The binder covers a surface of a DUF1902 domain-containing protein from Campylobacterales where a strand runs through an acidic loop into a helix bearing several aromatic side chains. It is an antibody Fv, made of heavy chain (HC) and light chain (LC) variable domains.

Target sequence: MPAIFTANVEESDNDTWVIRLTDTEDTRQVICKDMDDFSKQLALMSEDYGSDIEVQWSKDDDVTDEHFYELHQQMAKIKEDLDLDD

Starting design: VH: QVQLVESGGGVVRPGRSLRLSCAASGFKFSAKDMNWVRQAPGKGLEWVAYISSKGKNKYYRDSVKGRFTISRDDSKNTLYLQMNSLRTEDTAVYYCARQSAEFLSWGGPAIYLDVWGLGTTVTVSS VL: DIVMTQSPLSLSVTPGEPASISCRSSQSIQDSNGNTFLDWYLQKPGHSPQLLIYLVSNRFSGVPDRFSGSGSGTEYTLKISRVEAEDVGVYYCMQILQHPYTFGQGTKLEIK

Backbone model:
Amino acid sequence: MPAIFTANVEESDNDTWVIRLTDTEDTRQVICKDMDDFSKQLALMSEDYGSDIEVQWSKDDDVTDEHFYELHQQMAKIKEDLDLDD
Amino acid sequence: QVQLVESGGGVVRPGRSLRLSCAASGFKFSAKDMNWVRQAPGKGLEWVAYISSKGKNKYYRDSVKGRFTISRDDSKNTLYLQMNSLRTEDTAVYYCARQSAEFLSWGGPAIYLDVWGLGTTVTVSS
Amino acid sequence: DIVMTQSPLSLSVTPGEPASISCRSSQSIQDSNGNTFLDWYLQKPGHSPQLLIYLVSNRFSGVPDRFSGSGSGTEYTLKISRVEAEDVGVYYCMQILQHPYTFGQGTKLEIK
């Protein structure tokens, strides 16, 4: 059974967005300012699980479509740069 | 209840102007991209214009560029289409459509037009 | 502009029988992550369009499971496993990858 993390996208101050990353096994939580930060924090939080993890994405109702698209542009960039199969 | 209601259609001569309105209710209007789609009598659907949720990005089909202006007023939950220099080929039912963006189960983006208004009829004839 | 081409433009189906509608894009409608932005809409007589399927094969909420979508490359198919009277109308495929968004010409489904 993979370790389950939740990643909720939230609107933030100054027309920005953040990702609330939660380890559902131990309830550790961190706020990530972008996808680069998310990748770093996920790697740190998941060290003891190795690659046996699953991330479940969600977003708040007030997250703008523009911010949602921006997140997905960053996701594509990270996948391309790291040559990961996501 | 999620709803879009268009108004402002009518019969006008070529070269005149009309402004269409689309009143939104039952959802966070300021979070959603919005579109105008039209349908000429007996014809298929034709995308006309798009505006991003923050109003910063606007796109138009080539045949209406320079004549039509899409806009939004989030304080009134209303989408607009200003139509200038109208031509007979602009005759159609005009729909406003909500664009939604959601996560799929694997985290990838889903984008679609999930809420449509009832339409308002624009007739341009001499 | 990405041209979406549907076939057939009209079909007549006996109730309870299957129906199949094809849609072809003039170029790829896949993003850099491999997502294919192809929607299907139904416009019933006298009504506004309604979303049926998004991202090639995902049924929108409330759409019966007799509707299914498939496809790869530039060719896509909407199938109705058993046509019912309420399925009458015009079906449109649409690419929503890039502006200008473009629809197919529509396929009119009638009951024999």

All structures and effects on binding here come from computational prediction, and none is measured. Numbering is sequential along each chain and follows no antibody scheme. Binder residues carry HC or LC, and residues without a prefix belong to the target.

## Variant 1: HC Ile111Met

HC Ile111, in CDR-H3, rests against Tyr69 on the target helix. If we introduce HC Ile111Met, what we will see is looser predicted binding. The methionine cannot be placed reliably, so its contacts offer no explanation.

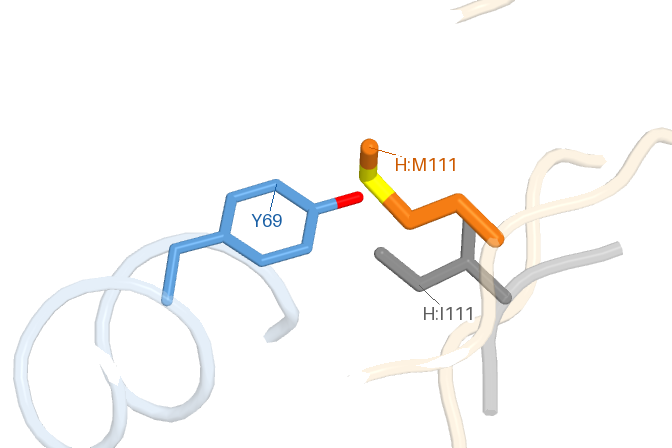
HC Ile111Met beside Tyr69, with the old side chain gray, the new one orange and the target residue blue. The close-ups each come from a single predicted structure, whose polar contacts are dashed; the description keeps to bonds found in a majority of the models.

## Variant 2: HC Gln99Lys

HC Gln99 hydrogen-bonds to Tyr69. The HC Gln99Lys change greatly helps predicted binding, and this variant becomes the working design. Lysine keeps the hydrogen bond, while a few packing contacts elsewhere disappear. The contacts alone do not explain the gain, but lysine may place a positive charge just where it eases repulsion between HC Asp33 and the target's Asp65.

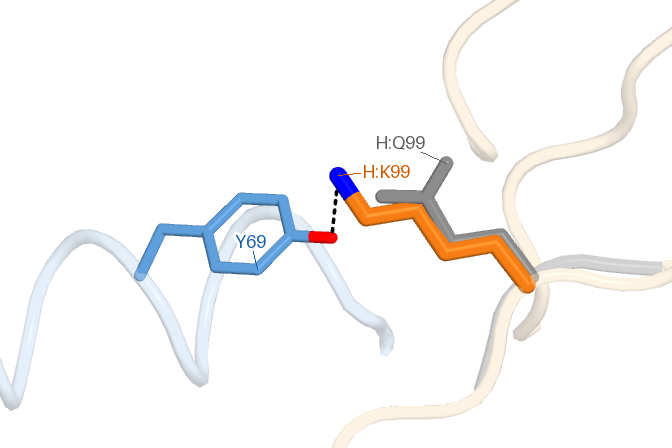
HC Gln99Lys beside Tyr69.

## Variant 3: HC Ala101Val

HC Ala101 touches Phe68 and makes a backbone hydrogen bond to Lys59. The HC Ala101Val change seems to hurt in the model. Valine adds contacts with Asp65 and Tyr69, but HC Asp33 and HC Lys99 both lose their hydrogen bonds to Tyr69. A branched side chain probably crowds this spot.

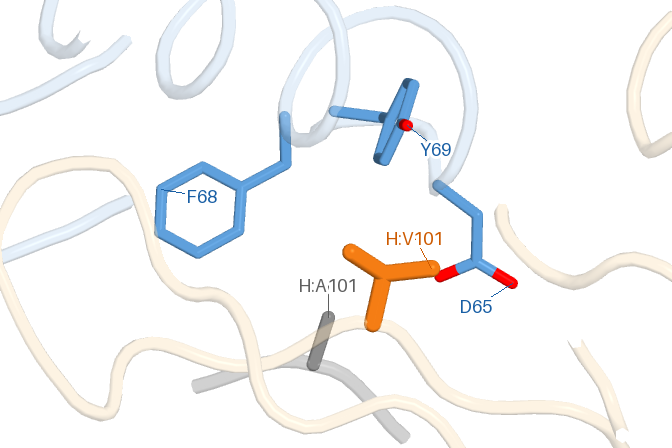
HC Ala101Val with Asp65, Phe68 and Tyr69.

## Variant 4: HC Trp106Phe/HC Pro109Tyr/LC Asn58Lys

HC Trp106 grazes Trp57, HC Pro109 lies against Phe68 and His72, and LC Asn58 has no lasting contact. The short version for this trio: likely worse binding. The phenylalanine reaches a largely hydrophobic patch including Met35 and Met75, the tyrosine keeps proline's partners, and the lysine stays unengaged. Losing the HC Asn57 hydrogen bond to Glu66 and the HC Glu102 salt bridge to Lys59 may outweigh the added packing.

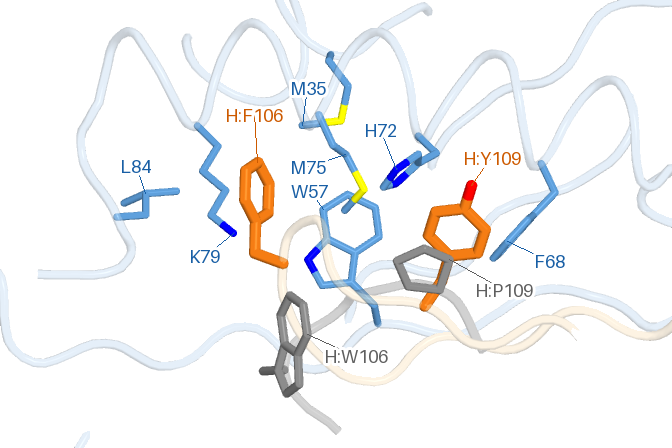
HC Trp106Phe/HC Pro109Tyr near Met35, Trp57, Phe68, His72 and Met75, with the old binder laid onto the new pose.

## Variant 5: HC Phe103Pro/HC Pro109Tyr/LC Asn33Gln

HC Phe103 nestles among Val9, Trp57, Ser58, Lys59, Phe68, Leu71 and His72. HC Pro109 meets Phe68 and His72, and LC Asn33, in CDR-L1, touches Ala76. Assuming the binder acquires these three mutations, the complex is expected to be less stable. The tyrosine keeps the same partners and the glutamine adds hydrogen bonds to the target backbone, but HC Pro103 cannot reach Val9, Leu71 or His72. A partly emptied pocket is a plausible cause, though it is not tested separately.

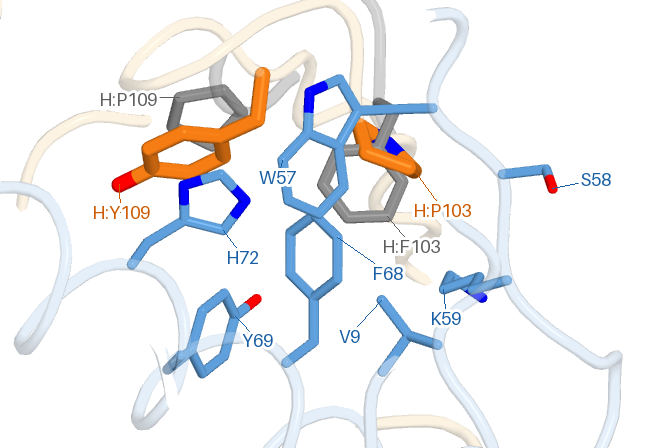
HC Phe103Pro/HC Pro109Tyr with Val9, Trp57, Lys59, Phe68 and His72.

## Variant 6: HC Lys54Arg/LC Asn33Gln

HC Lys54, in CDR-H2, forms a salt bridge with Asp15 and contacts Glu66 and His67, while LC Asn33 touches Ala76. If we introduce both mutations, the model shows tighter binding, and both enter the working design. Arginine forms salt bridges with Asp15, Glu66 and Glu70, while glutamine simply stays against Ala76. The broad guanidinium group probably suits this cluster of carboxylates, although the gain belongs to the pair.

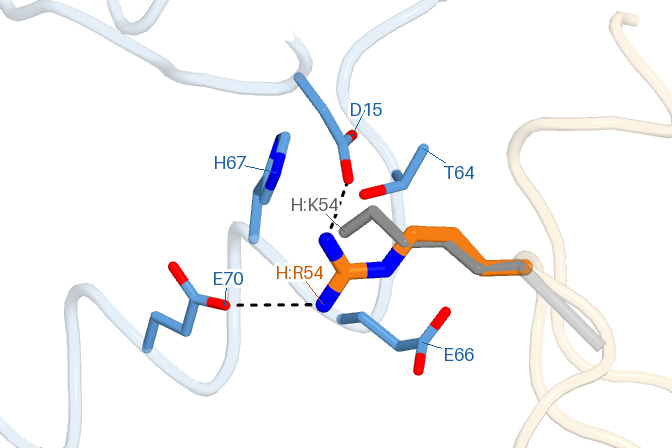
HC Lys54Arg with Asp15, Thr64, Glu66, His67 and Glu70.

## Variant 7: HC Asp33Leu/HC Arg54Tyr

HC Asp33, in CDR-H1, hydrogen-bonds to Tyr69 and sits against the like-charged Asp65, and HC Arg54 engages the acidic cluster. This double change badly hurts predicted binding. Leucine retains only the backbone hydrogen bond to Asp65, and tyrosine merely leans on Thr64. Any relief from charge repulsion apparently cannot repay the lost salt bridges and Tyr69 bond.

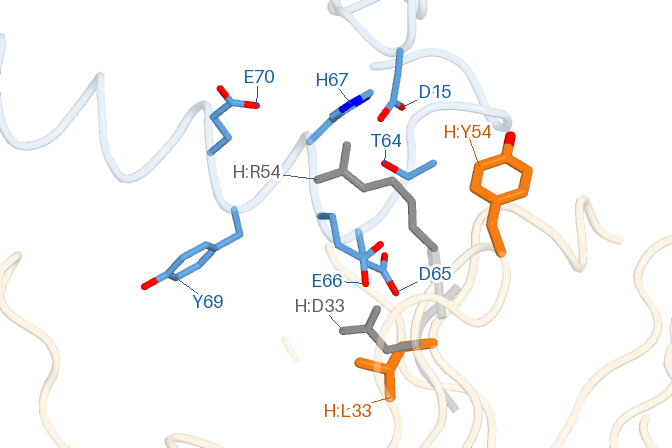
HC Asp33Leu/HC Arg54Tyr with Asp15, Thr64, Asp65, Glu66, Tyr69 and Glu70.

## Variant 8: HC Asn57Tyr/HC Trp106Phe/HC Pro109Tyr

HC Asn57 hydrogen-bonds to Glu66, HC Trp106 brushes Trp57, and HC Pro109 rests on Phe68 and His72. The combined change seems to hurt a great deal in the prediction. HC Tyr57 loses the Glu66 bond, HC Phe106 finds no stable partner, and HC Tyr109 adds none. The HC Lys32 salt bridge to Asp65 and the HC Gly107 backbone bond to His72 also vanish, so lost polar contacts may be responsible.

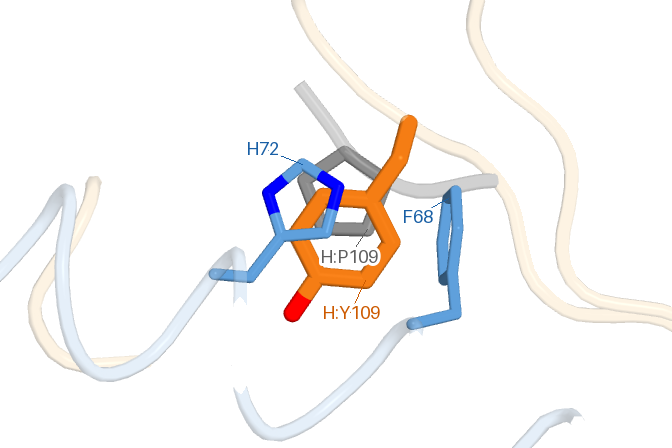
HC Pro109Tyr with Phe68 and His72.

## Variant 9: HC Ala101Val/HC Pro109Tyr

Both original residues touch Phe68, with HC Ala101 also bonding to Lys59 and HC Pro109 meeting His72. The short version for this pair: likely much worse binding. Both replacements now press on Tyr69, while polar links to Lys59, Asp65 and His72 are lost. The extra bulk may shift how CDR-H3 sits on the helix.

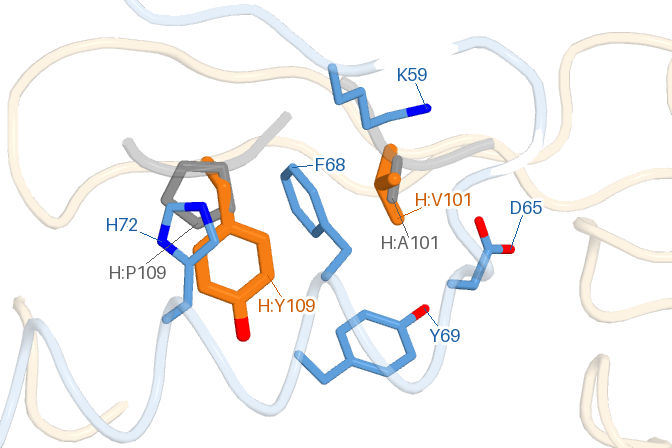
HC Ala101Val/HC Pro109Tyr with Lys59, Asp65, Phe68, Tyr69 and His72.

## Variant 10: HC Lys28Ile/HC Pro109Tyr

HC Lys28, in CDR-H1, lies against Asp61, and HC Pro109 against Phe68 and His72. Assuming the binder acquires both mutations, the modelled complex will be far less stable. Isoleucine extends to Asp62 and tyrosine keeps proline's partners. HC Lys32 releases Asp65 and HC Gly107 releases His72, but these losses do not establish a cause.

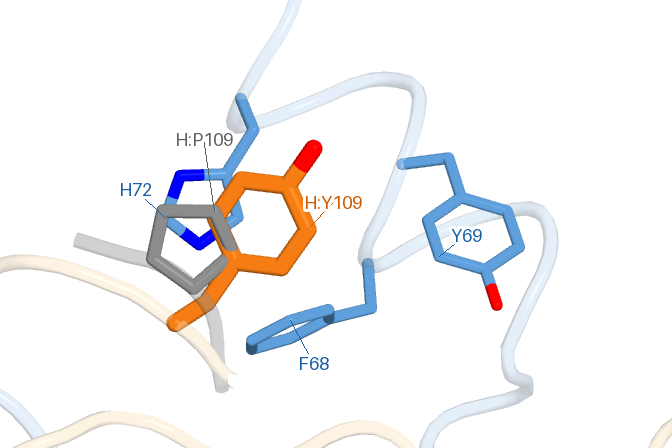
HC Pro109Tyr with Phe68, Tyr69 and His72.

## Variant 11: HC Lys28Ile/HC Lys56Ser/HC Gly108Ser

HC Lys28 touches Asp61, HC Lys56 has no persistent partner in the working design, and HC Gly108 skims His72. If we introduce these three mutations, we see tighter predicted binding, and all are carried forward.

HC Ile28 contacts Asp61 and Asp62, HC Ser56 hydrogen-bonds to Glu66, and HC Ser108 still only skims His72. HC Trp106 also settles onto Met35 and Met75, bonding to the latter's backbone. These additions may explain the gain, though no single mutation can be credited. The two bonds lost in variant 10 are lost here too, which points suspicion there toward HC Pro109Tyr.

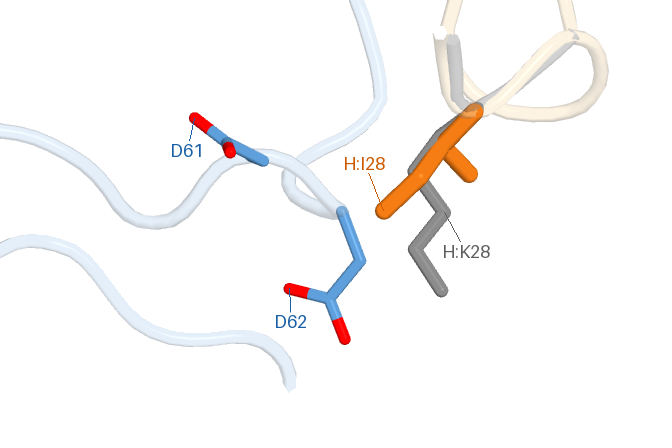
HC Lys28Ile with Asp61 and Asp62.

## Variant 12: HC Pro109Tyr

HC Pro109 still sits against Phe68 and His72. On its own, the HC Pro109Tyr change severely hurts computed binding. Tyrosine adds contact with Tyr69, while HC Phe103 loses touch with Val9. Proline's compact, rigid ring probably supports a loop shape that tyrosine cannot, consistent with every earlier variant carrying this mutation.

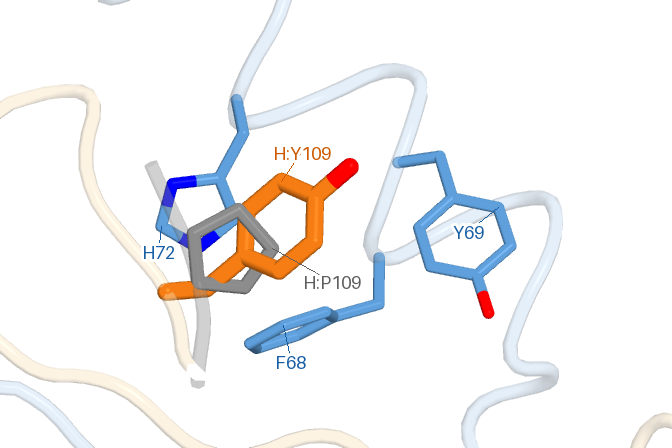
HC Pro109Tyr beside Phe68, Tyr69 and His72.

## Variant 13: HC Ser30Glu/HC Lys99Arg/HC Ala101Thr

HC Ser30 grazes Thr64, HC Lys99 hydrogen-bonds to Tyr69, and HC Ala101 touches Phe68. In the model, this change seems to hurt greatly. Glutamate remains peripheral and threonine bonds to Lys59 and Asp65, but arginine drops the Tyr69 bond and HC Ser53 loses its bond to Glu66. Positive charge alone may be insufficient at HC position 99, or branched threonine may crowd the site; this variant cannot separate the causes.

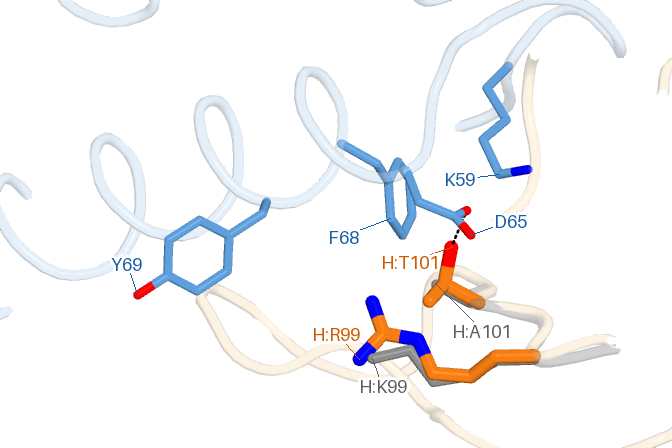
HC Lys99Arg/HC Ala101Thr with Lys59, Asp65, Phe68 and Tyr69.

## Variant 14: HC Trp106Phe/HC Pro109Tyr

HC Trp106 now lies on Met35, Met75 and Lys79 and bonds to the Met75 backbone, while HC Pro109 meets Phe68 and His72. The short version for these two: likely worse binding. Phenylalanine keeps the packing but lacks the ring NH for that bond. Tyrosine again reaches Tyr69 as HC Phe103 leaves Val9, and given variant 12 it is the likelier cause.

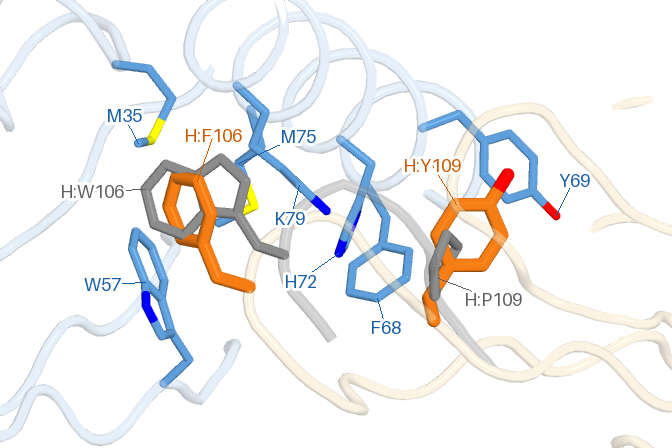
HC Trp106Phe/HC Pro109Tyr with Met35, Phe68, Tyr69, His72, Met75 and Lys79.

## Variant 15: HC Ala101Val/HC Trp106Phe

HC Ala101 touches Phe68, and HC Trp106 covers Met35, Met75 and Lys79. Assuming the binder acquires this pair, the complex is predicted to be less stable. Phenylalanine adds Ile78 and trades the Met75 bond for a backbone bond to Lys79. Valine spreads onto Asp65 and Tyr69 while HC Pro109 loses Phe68, again suggesting crowding.

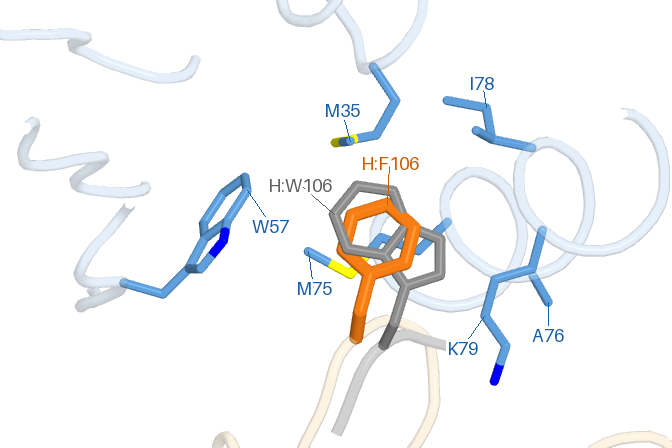
HC Trp106Phe with Met35, Trp57, Met75, Ala76, Ile78 and Lys79.

## Variant 16: HC Ala101Val

HC Ala101 contacts only Phe68 in the working design. If we introduce HC Ala101Val alone, what we will see is much looser predicted binding. Valine again adds Asp65 and Tyr69, but HC Phe103 loses Val9 and HC Pro109 loses Phe68, as though the loop were wedged away from the target. The milder losses in variants 14 and 15 hint that HC Trp106Phe cushions such disturbances, but it is never tested alone.

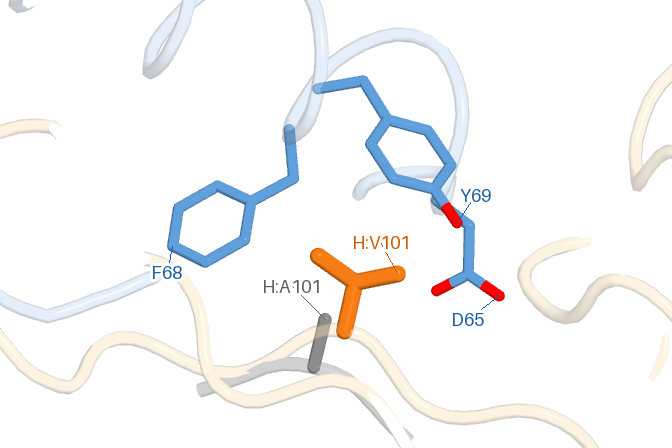
HC Ala101Val beside Asp65, Phe68 and Tyr69.

## The final design and what the target favors

The best design is variant 11, which carries HC Lys28Ile/HC Lys54Arg/HC Lys56Ser/HC Gln99Lys/HC Gly108Ser/LC Asn33Gln. It is predicted to bind far better than the start, with a confidently modelled interface.

Final design: VH: QVQLVESGGGVVRPGRSLRLSCAASGFIFSAKDMNWVRQAPGKGLEWVAYISSRGSNKYYRDSVKGRFTISRDDSKNTLYLQMNSLRTEDTAVYYCARKSAEFLSWGSPAIYLDVWGLGTTVTVSS VL: DIVMTQSPLSLSVTPGEPASISCRSSQSIQDSQGNTFLDWYLQKPGHSPQLLIYLVSNRFSGVPDRFSGSGSGTEYTLKISRVEAEDVGVYYCMQILQHPYTFGQGTKLEIK

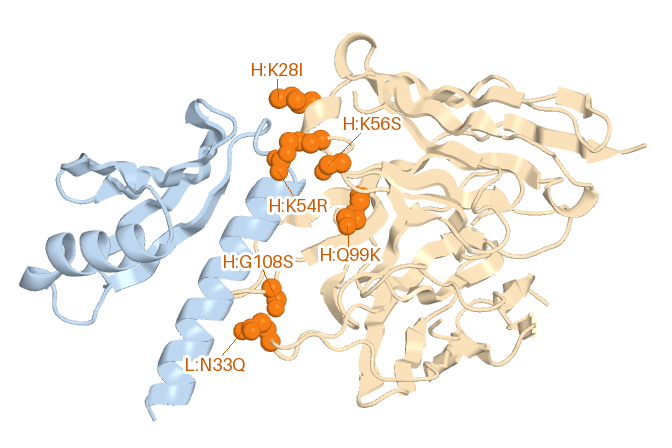
The whole final complex, with the target pale blue, the binder pale orange and side chains that differ from the start as orange spheres.

On the acidic part of the site, the predictions favor positive charges and hydrogen bonds. HC Lys99, bonded to Tyr69, is the only gain traced to a single mutation. HC Arg54 pairs with Asp15 and Glu66, and HC Ser53 and HC Ser56 offer Glu66 small hydrogen-bond donors. HC Ala31 and HC Asp33 hold Asp65 through backbone bonds, and the aspartate also bonds to Tyr69.

On the hydrophobic part, they favor an aromatic HC Phe103 in the pocket around Val9, Trp57 and Phe68, with another aromatic ring at HC position 106 over Met35 and Met75. Against the helix, they favor small HC Ala101 and rigid HC Pro109. They argue against stripping the polar contacts to Glu66 and Tyr69, and most clearly against branching at HC position 101 or tyrosine at HC position 109, where a larger side chain can touch more of the target and still weaken predicted binding.